# Mutations in a helical minibinder against a plant PH domain

The target was a PH domain-containing protein from flowering plants (Mesangiospermae): MLAAADNARSGTVERDIEQAITALKKGAYLLKYGRRGKPKFCPFRLSNDESVLIWFSGKEEKHLKLNHVTRIMPGQRTQIFQRYPRPEKECQSFSLIYSNRTLDLICKDKDEAEVWFAGLKTLISRSHQRKSRTETRSEGVSSGTNSPRTYTRRSSPLSSLL

The starting design was an 80-residue minibinder: SEEERLEEEKREVRKEVYDIIEAYRGRLLEEDYRELVEKMKKILEKVSRAKNLEELEKVNEEKQEIHMEFFRKYVALEQQ

Modelled complex:
């Protein structure tokens, strides 16, 4: 399924992903499973800076930062889904795993699920790479002067008293 | 009974309508918010008229389409 989709385009995979991200920002109405196993349709969208998944649950606006998501799983594999399985919709379902919780979603069809899964998977992966880069570098040109003590060398005798 | 189930589902749909109205208060242009409320009032009328679960489900789907329309207007406004 996903492997076969890798070759579906004459363009690049990056162009397909950018189209998916654009669709995520536009938003869609997805079926969301709750902790009680009673699913409800909620509107979902990606924030403009691509870092937060936003939806409404009743009258409350909810947020999930993508850098808090540890993985995305296709199908209906979580405990939440297992309480109320809909096997005929497994190919259009996925879950986001974060902390000790899951966000369990069913899209309207396989095409929508492919768009959402691919876009979210890519953004989650980018978030993990970005987090790793931030931790290993302040990649700034000033990394060689990352010590605040640089001015103690040029400063007067006060610096030497430190 | 089916009648009890229908009435329970009607209560749920009405609650969702009121939640939507409250959720978008102060989050849309005033003209758009008034349009949302007007359309949701029509949904409430259709909920009351629904005679069975199948008719109610069609009303619920219409409610969801309206909600999505105004969610997109909210998204557009937040982007400014």
């Amino acid at each position: 399924m996903l492997a076969a989709a890798d070759n579906a385009r004459s363009g690049t995979v990056e162009r397909d992903i950018e189209q998916a991200i654009t669709a995520l920002k536009k938003g869609a109405y997805l079926l969301k499973y709750g902790r009680r196993g009673k699913p409800k349709f909620c509107p979902f969208r990606l924030s403009n800076d691509e870092s937060v998944l936003i939806w409404f649950s009743g009258k409350e606006e909810k947020h999930l930062k993508l850098n808090h998501v540890t993985r995305i799983m296709p199908g209906q594999r979580t405990q939440i889904f297992q309480r109320y399985p809909r096997p005929e919709k497994e190919c259009q379902s996925f879950s986001l795993i974060y902390s000790n919780r899951t966000l369990d979603l069913i899209c309207k069809d396989k095409d929508e699920a492919e768009v959402w899964f691919a876009g979210l998977k890519t953004l989650i992966s980018r978030s993990h790479q970005r987090k790793s880069r931030t931790e290993t570098r302040s990649e700034g040109v000033s990394s060689g002067t990352n010590s605040p003590r640089t001015y103690t060398r040029r400063s007067s005798p006060l610096s030497s008293l430190l | 009974s089916e009648e009890e189930r229908l009435e329970e589902e009607k209560r749920e749909v009405r609650k969702e309508v009121y939640d939507i109205i409250e959720a978008y208060r102060g989050r849309l242009l005033e003209e758009d918010y008034r349009e949302l409320v007007e359309k949701m009032k029509k949904i409430l009328e259709k909920v009351s008229r629904a005679k069975n679960l199948e008719e109610l489900e069609k009303v619920n789907e219409e409610k969801q389409e309206i909600h999505m329309e105004f969610f997109r207007k909210y998204v557009a406004l937040e982007q400014q």

The site lay mainly on the target's strands, where Tyr29, Phe41, Pro43 and Phe56 offered nonpolar surface among charged residues such as Lys40, Arg45 and Glu61. Binder helix 3 ran from target Tyr29 past Pro43 to Asn48, while helix 1 reached from target Lys40 to Phe56 and the loop residue Lys59. All structures and binding effects here are model predictions, not experimental findings.

## Q79T

For binding to the target, Q79T was predicted to be neutral. Binder Gln79, at the end of helix 3, had hydrogen-bonded to target Asn48, which the shorter threonine only grazed. Binder Asp19 also lost touch with target Lys59. Neither contact seemed essential, and the starting design remained the current lead.

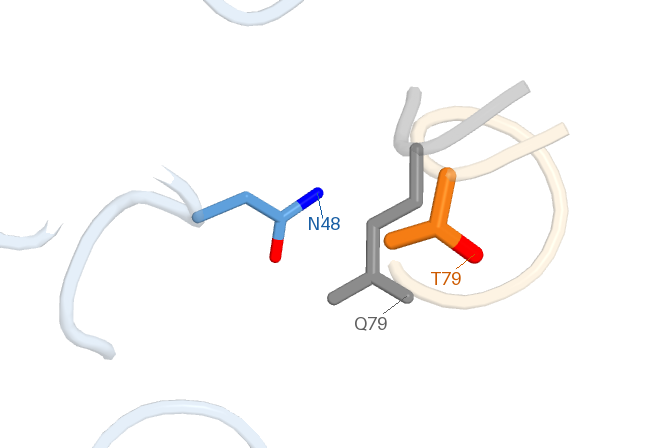
Q79T beside target Asn48, with the old side chain in gray, the new one in orange and the target in blue. Only one of the repeated predictions is pictured each time, with dashes for its possible hydrogen bonds; the discussion ignores those that don't recur across predictions.

## H67R

H67R was expected to leave the binder far less able to bind. His67 in helix 3 had rested against target Tyr29 and Pro43, but the variant could not be placed reliably. A long, charged arginine probably suited this nonpolar patch poorly.

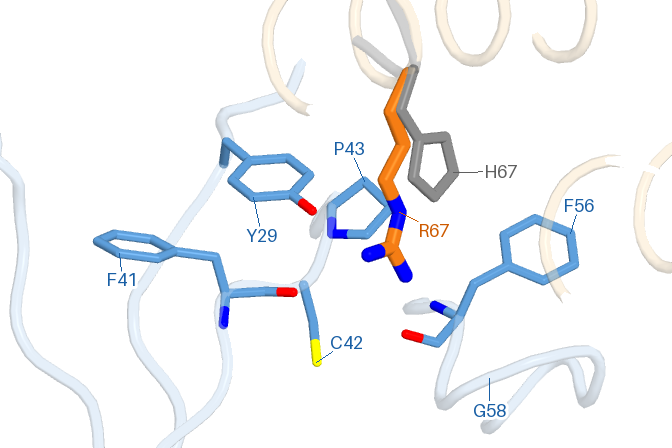
H67R overlaid on the earlier pose, near target Tyr29, Phe41, Pro43 and Phe56.

## E16F

The E16F variant's modelled grip was far looser than before. Glu16 in helix 1 had only brushed target Lys40, yet phenylalanine left the binding mode uncertain. So faint a contact did not explain the loss, although an aromatic ring may have been unwelcome in these charged surroundings.

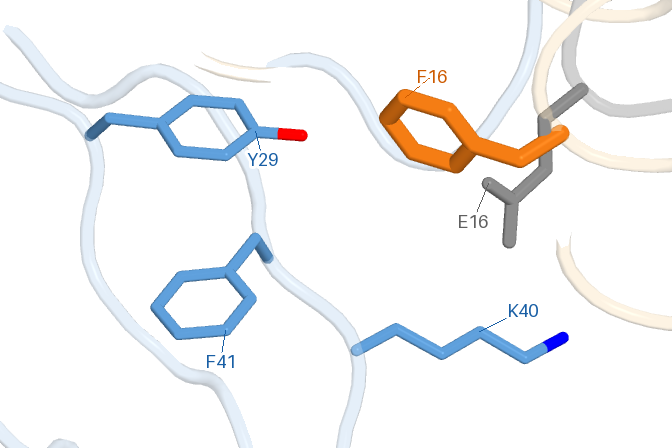
E16F with target Tyr29, Lys40 and Phe41.

## V75L

V75L in helix 3 was expected to leave affinity about intact. Leucine kept valine's contact with target Arg45 and also reached Ile54. Other contacts shifted, with binder Arg72 gaining a hydrogen bond to the backbone of target Lys26 and binder Arg27 leaving target Phe56. The changes brought no net advantage, and leucine was not kept.

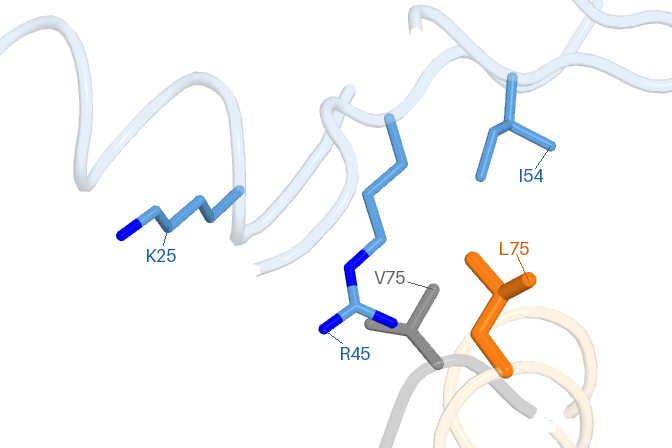
V75L with target Lys25, Arg45 and Ile54.

## E78M

Per the model, E78M probably did not alter affinity. Glu78 in helix 3 had skimmed target Arg45, and methionine found no lasting partner, so little was lost or gained.

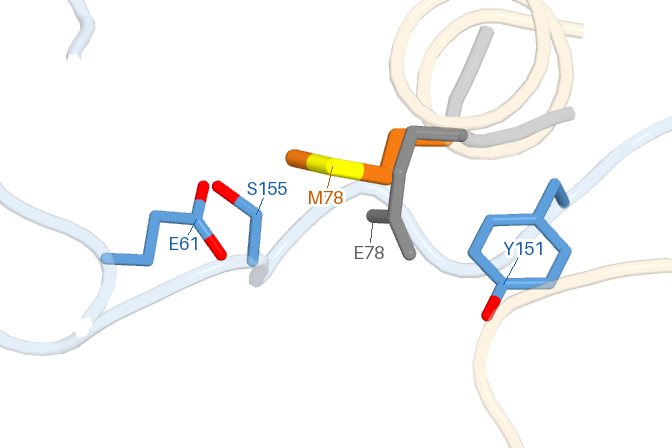
E78M, with the old binder overlaid on the new pose, and target Glu61, Tyr151 and Ser155.

## E12D

E12D gave essentially no change in predicted binding. Glu12 in helix 1 had formed a salt bridge with target Lys40, whereas the shorter aspartate paired with target Lys38. One lysine apparently substituted for the other, and a lost contact between binder Asp19 and target Lys59 again seemed to matter little.

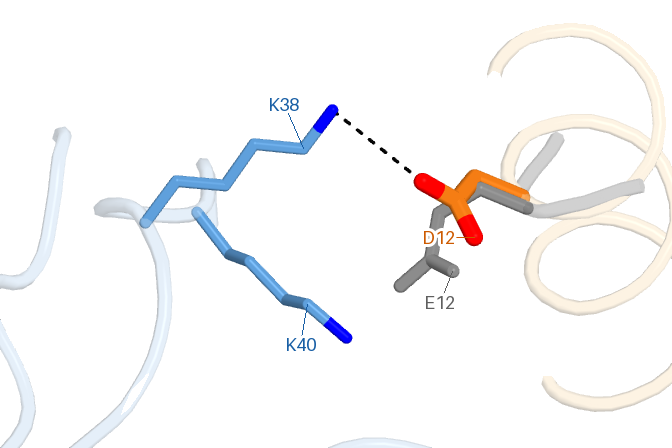
E12D with target Lys38 and Lys40.

## H67Y

For binding, H67Y was predicted to be strongly detrimental. Where binder His67 had fitted against target Tyr29 and Pro43, tyrosine yielded no dependable complex. Since arginine had fared similarly, the position probably lacked room for side chains larger than histidine, whether charged or aromatic.

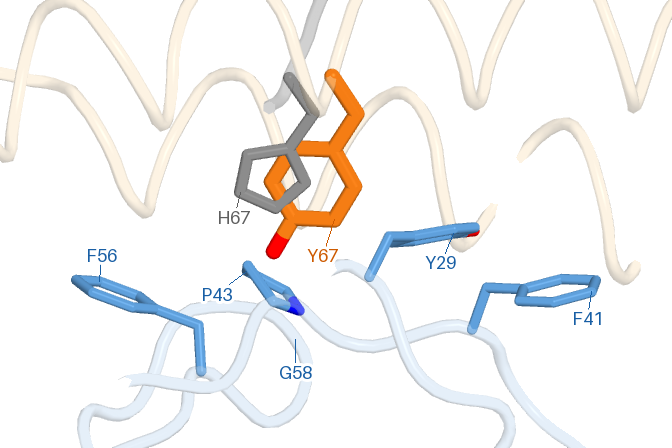
H67Y with target Tyr29, Phe41, Pro43 and Phe56.

## E12R

E12R was expected to leave the binder less able to bind. It removed the acid that had paired with target Lys40, and the variant's placement became uncertain. Because aspartate had been tolerated, repulsion between arginine and target Lys38 and Lys40 was a plausible cause.

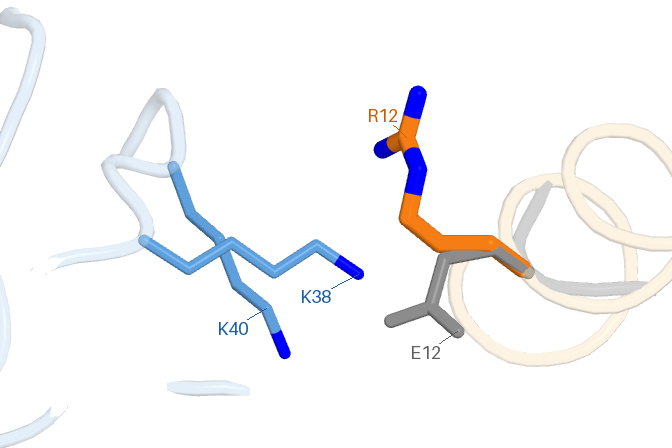
E12R overlaid on the earlier pose, near target Lys38 and Lys40.

## Q64K

The Q64K variant's computed grip was much looser. Gln64 in helix 3 had lain against the rings of target Tyr29 and Phe41, but no convincing arrangement emerged with lysine. Added positive charge may have been costly on this lysine-rich target.

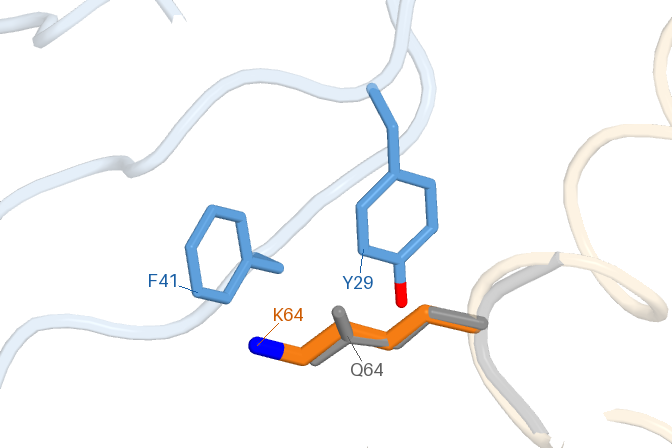
Q64K overlaid on the earlier pose, near target Tyr29 and Phe41.

## F71L

F71L in helix 3 was expected to leave affinity roughly intact. Phenylalanine had spanned target Pro43, Phe44 and Arg45, while leucine touched only Arg45. A smaller hydrophobic side chain apparently sufficed.

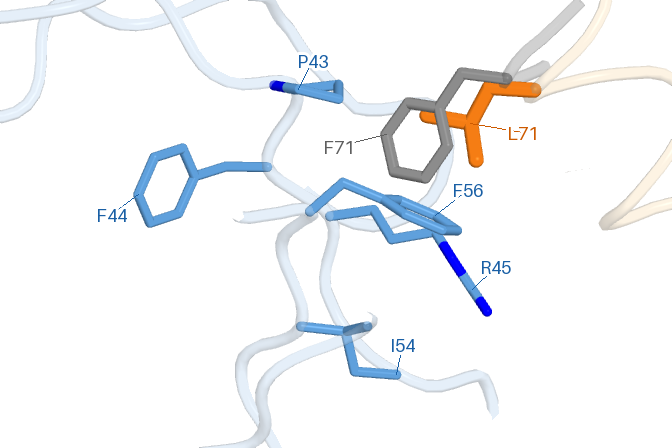
F71L with target Pro43, Phe44, Arg45, Ile54 and Phe56.

## Q64D

Per the model, Q64D probably left affinity unchanged. Aspartate stayed against target Tyr29 and Phe41 and added a hydrogen bond to Tyr29, while binder Glu16 settled against target Lys40. Tolerance of an acid suggested that lysine's difficulty had been its positive charge or its length. The starting design was still the current lead.

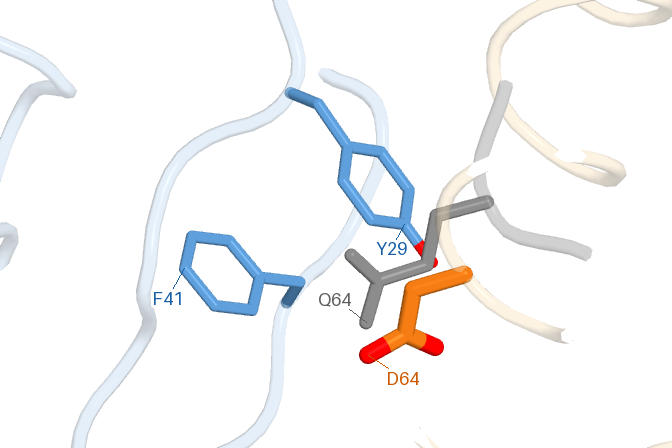
Q64D with target Tyr29 and Phe41.

## M68Q

M68Q gave a far better predicted binder. Met68 in helix 3 had covered target Ala28, Tyr29 and Pro43, whereas glutamine retained only Tyr29. Farther along the helix, binder Phe71 withdrew from target Phe44 and Arg45, and binder Tyr74 came against that arginine and hydrogen-bonded to it.

The gain may have come from this rearrangement, or from an amide suiting a partly exposed position better than methionine. The contacts could not distinguish these explanations. The variant became the current lead.

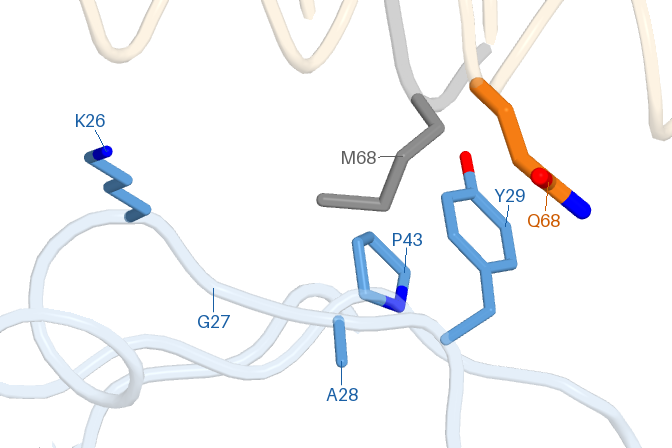
M68Q with target Lys26, Gly27, Ala28, Tyr29 and Pro43.

## K42E

For binding, K42E was predicted to be neutral relative to the M68Q lead. Neither lysine nor glutamate at this helix 2 position steadily touched the target, which probably explained why a charge reversal mattered so little.

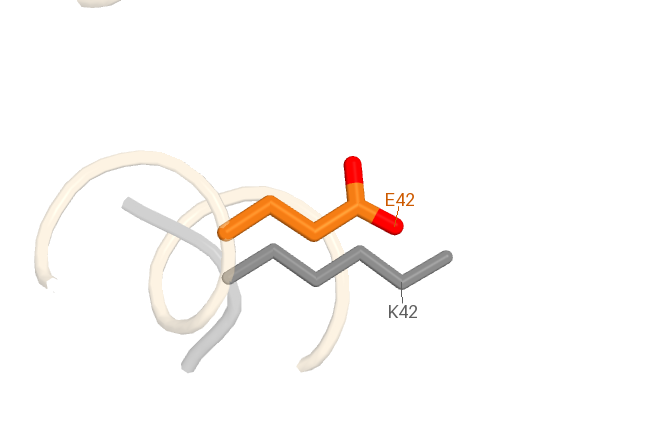
K42E, with no target residue close enough to be drawn.

## E12D in the M68Q background

E12D was again expected to leave the binder about as able to bind. In the current lead, binder Glu12 only grazed target Lys40, and aspartate had no stable partner. A salt bridge here therefore seemed dispensable, supporting repulsion as the explanation for E12R.

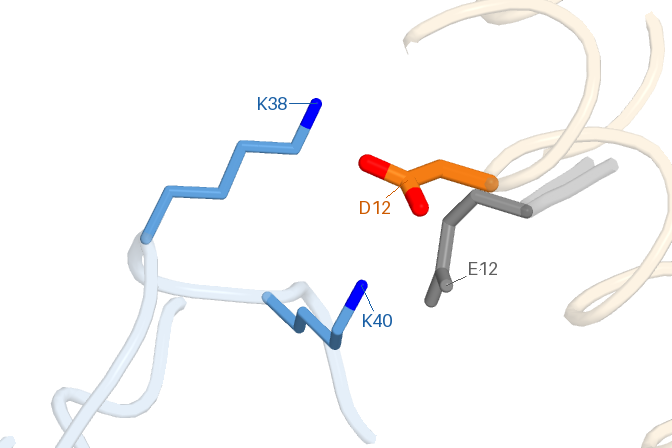
E12D in the M68Q background, with target Lys38 and Lys40.

## R72D

The R72D variant's predicted grip was far looser than the lead's. Arg72 in helix 3 had hydrogen-bonded to the backbone of target Lys26 and Gly27, and with aspartate the binder could not be positioned with confidence. A short acid cannot donate such bonds and may have repelled the backbone carbonyls.

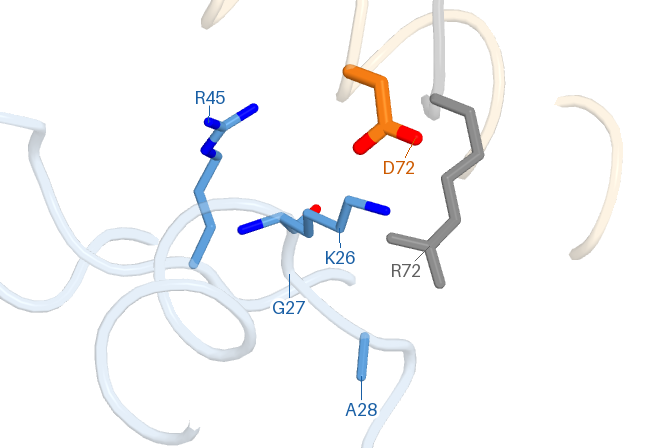
R72D with target Lys26, Gly27, Ala28 and Arg45.

## E16Y

E16Y was expected to lower affinity sharply. Binder Glu16 had again made only glancing contact with target Lys40, and tyrosine, like phenylalanine, gave no reliable complex. Either ring bulk or the loss of negative charge could have accounted for both results.

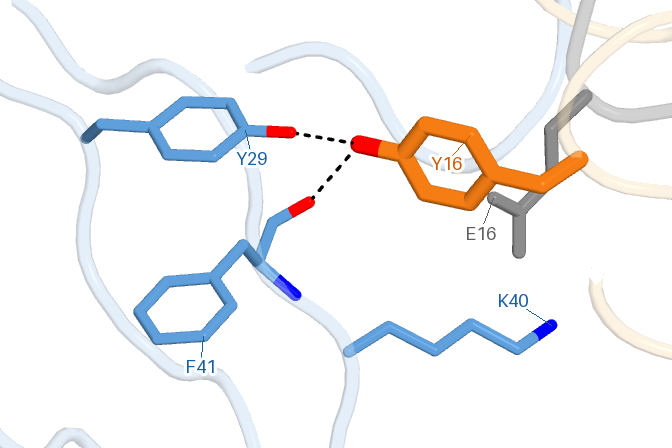
E16Y with target Tyr29, Lys40 and Phe41.

## E78Q

Per the model, E78Q probably boosted affinity. Glutamine preserved the backbone hydrogen bond between binder Glu78 and target Asn48 and also leaned against target Arg45. Methionine had made no difference in the starting design, so the amide's fit may have mattered more than removal of the charge, although the backgrounds differed. M68Q+E78Q became the current lead.

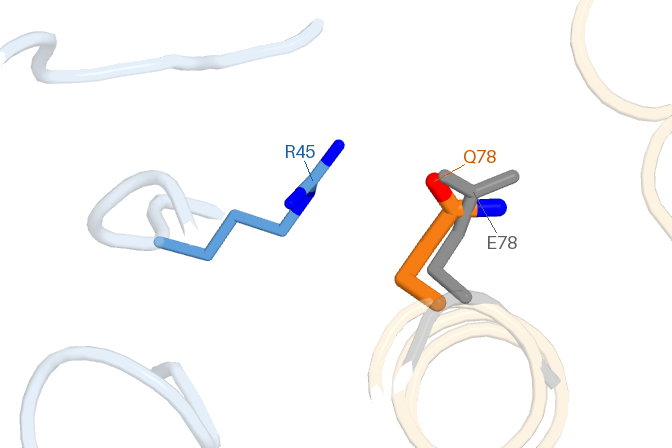
E78Q with target Arg45.

## A23I

A23I gave a better predicted binder. Ala23 in helix 1 had touched target Phe56 and Lys59, and isoleucine kept both while extending to Glu60. The larger hydrophobic group probably filled space beside the ring and the lysine's aliphatic stem. This apparently outweighed binder Arg27 leaving target Phe56 and binder Tyr74 losing its hydrogen bond to target Glu61. The mutation was kept.

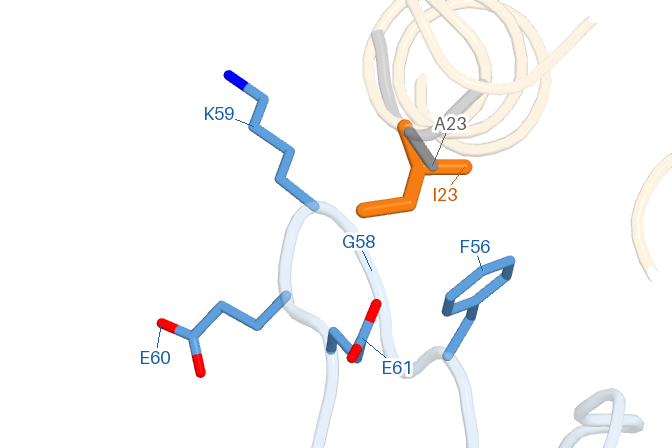
A23I with target Phe56, Gly58, Lys59, Glu60 and Glu61.

## A23I+M68Q+E78Q

The best design overall carried A23I+M68Q+E78Q and was predicted to bind far better than the start, with a confidently modelled interface.

Its sequence was: SEEERLEEEKREVRKEVYDIIEIYRGRLLEEDYRELVEKMKKILEKVSRAKNLEELEKVNEEKQEIHQEFFRKYVALQQQ

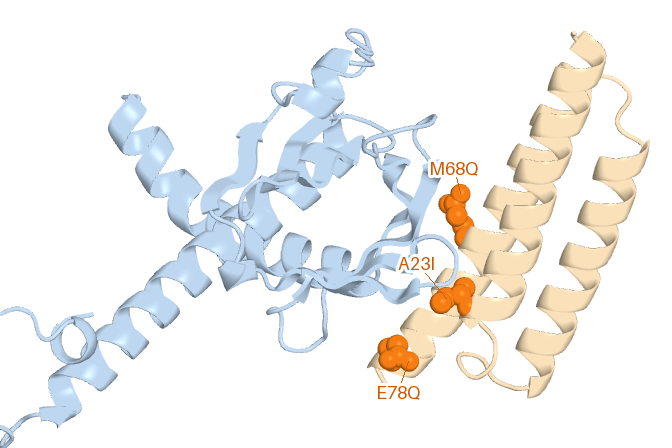
The final complex, with the target in pale blue, the binder in pale orange and the side chains of A23I+M68Q+E78Q as orange spheres.

## What the target wanted from a binder

The predictions favored mixed polar and nonpolar side chains along helix 3. Binder Gln64, His67 and Gln68 gathered around target Tyr29, with glutamine much preferred to methionine at 68 and aspartate accepted at 64. Binder Tyr74 and Gln78 engaged target Arg45. Hydrophobic positions 71 and 75 each tolerated leucine. Arginine was strongly preferred to aspartate at 72, although its backbone bonds were not among the final contacts.

On helix 1, the predictions favored isoleucine over alanine at 23, against target Phe56 and Lys59. Acids faced the target's other nearby lysines: in the final model, binder Glu9 paired with target Lys38, and binder Glu12 and Glu16 with target Lys40.

The binder changes predicted to be worth avoiding were positive charge at 12 or 64, aromatic rings at 16, bulky replacements for His67 and an acid at 72.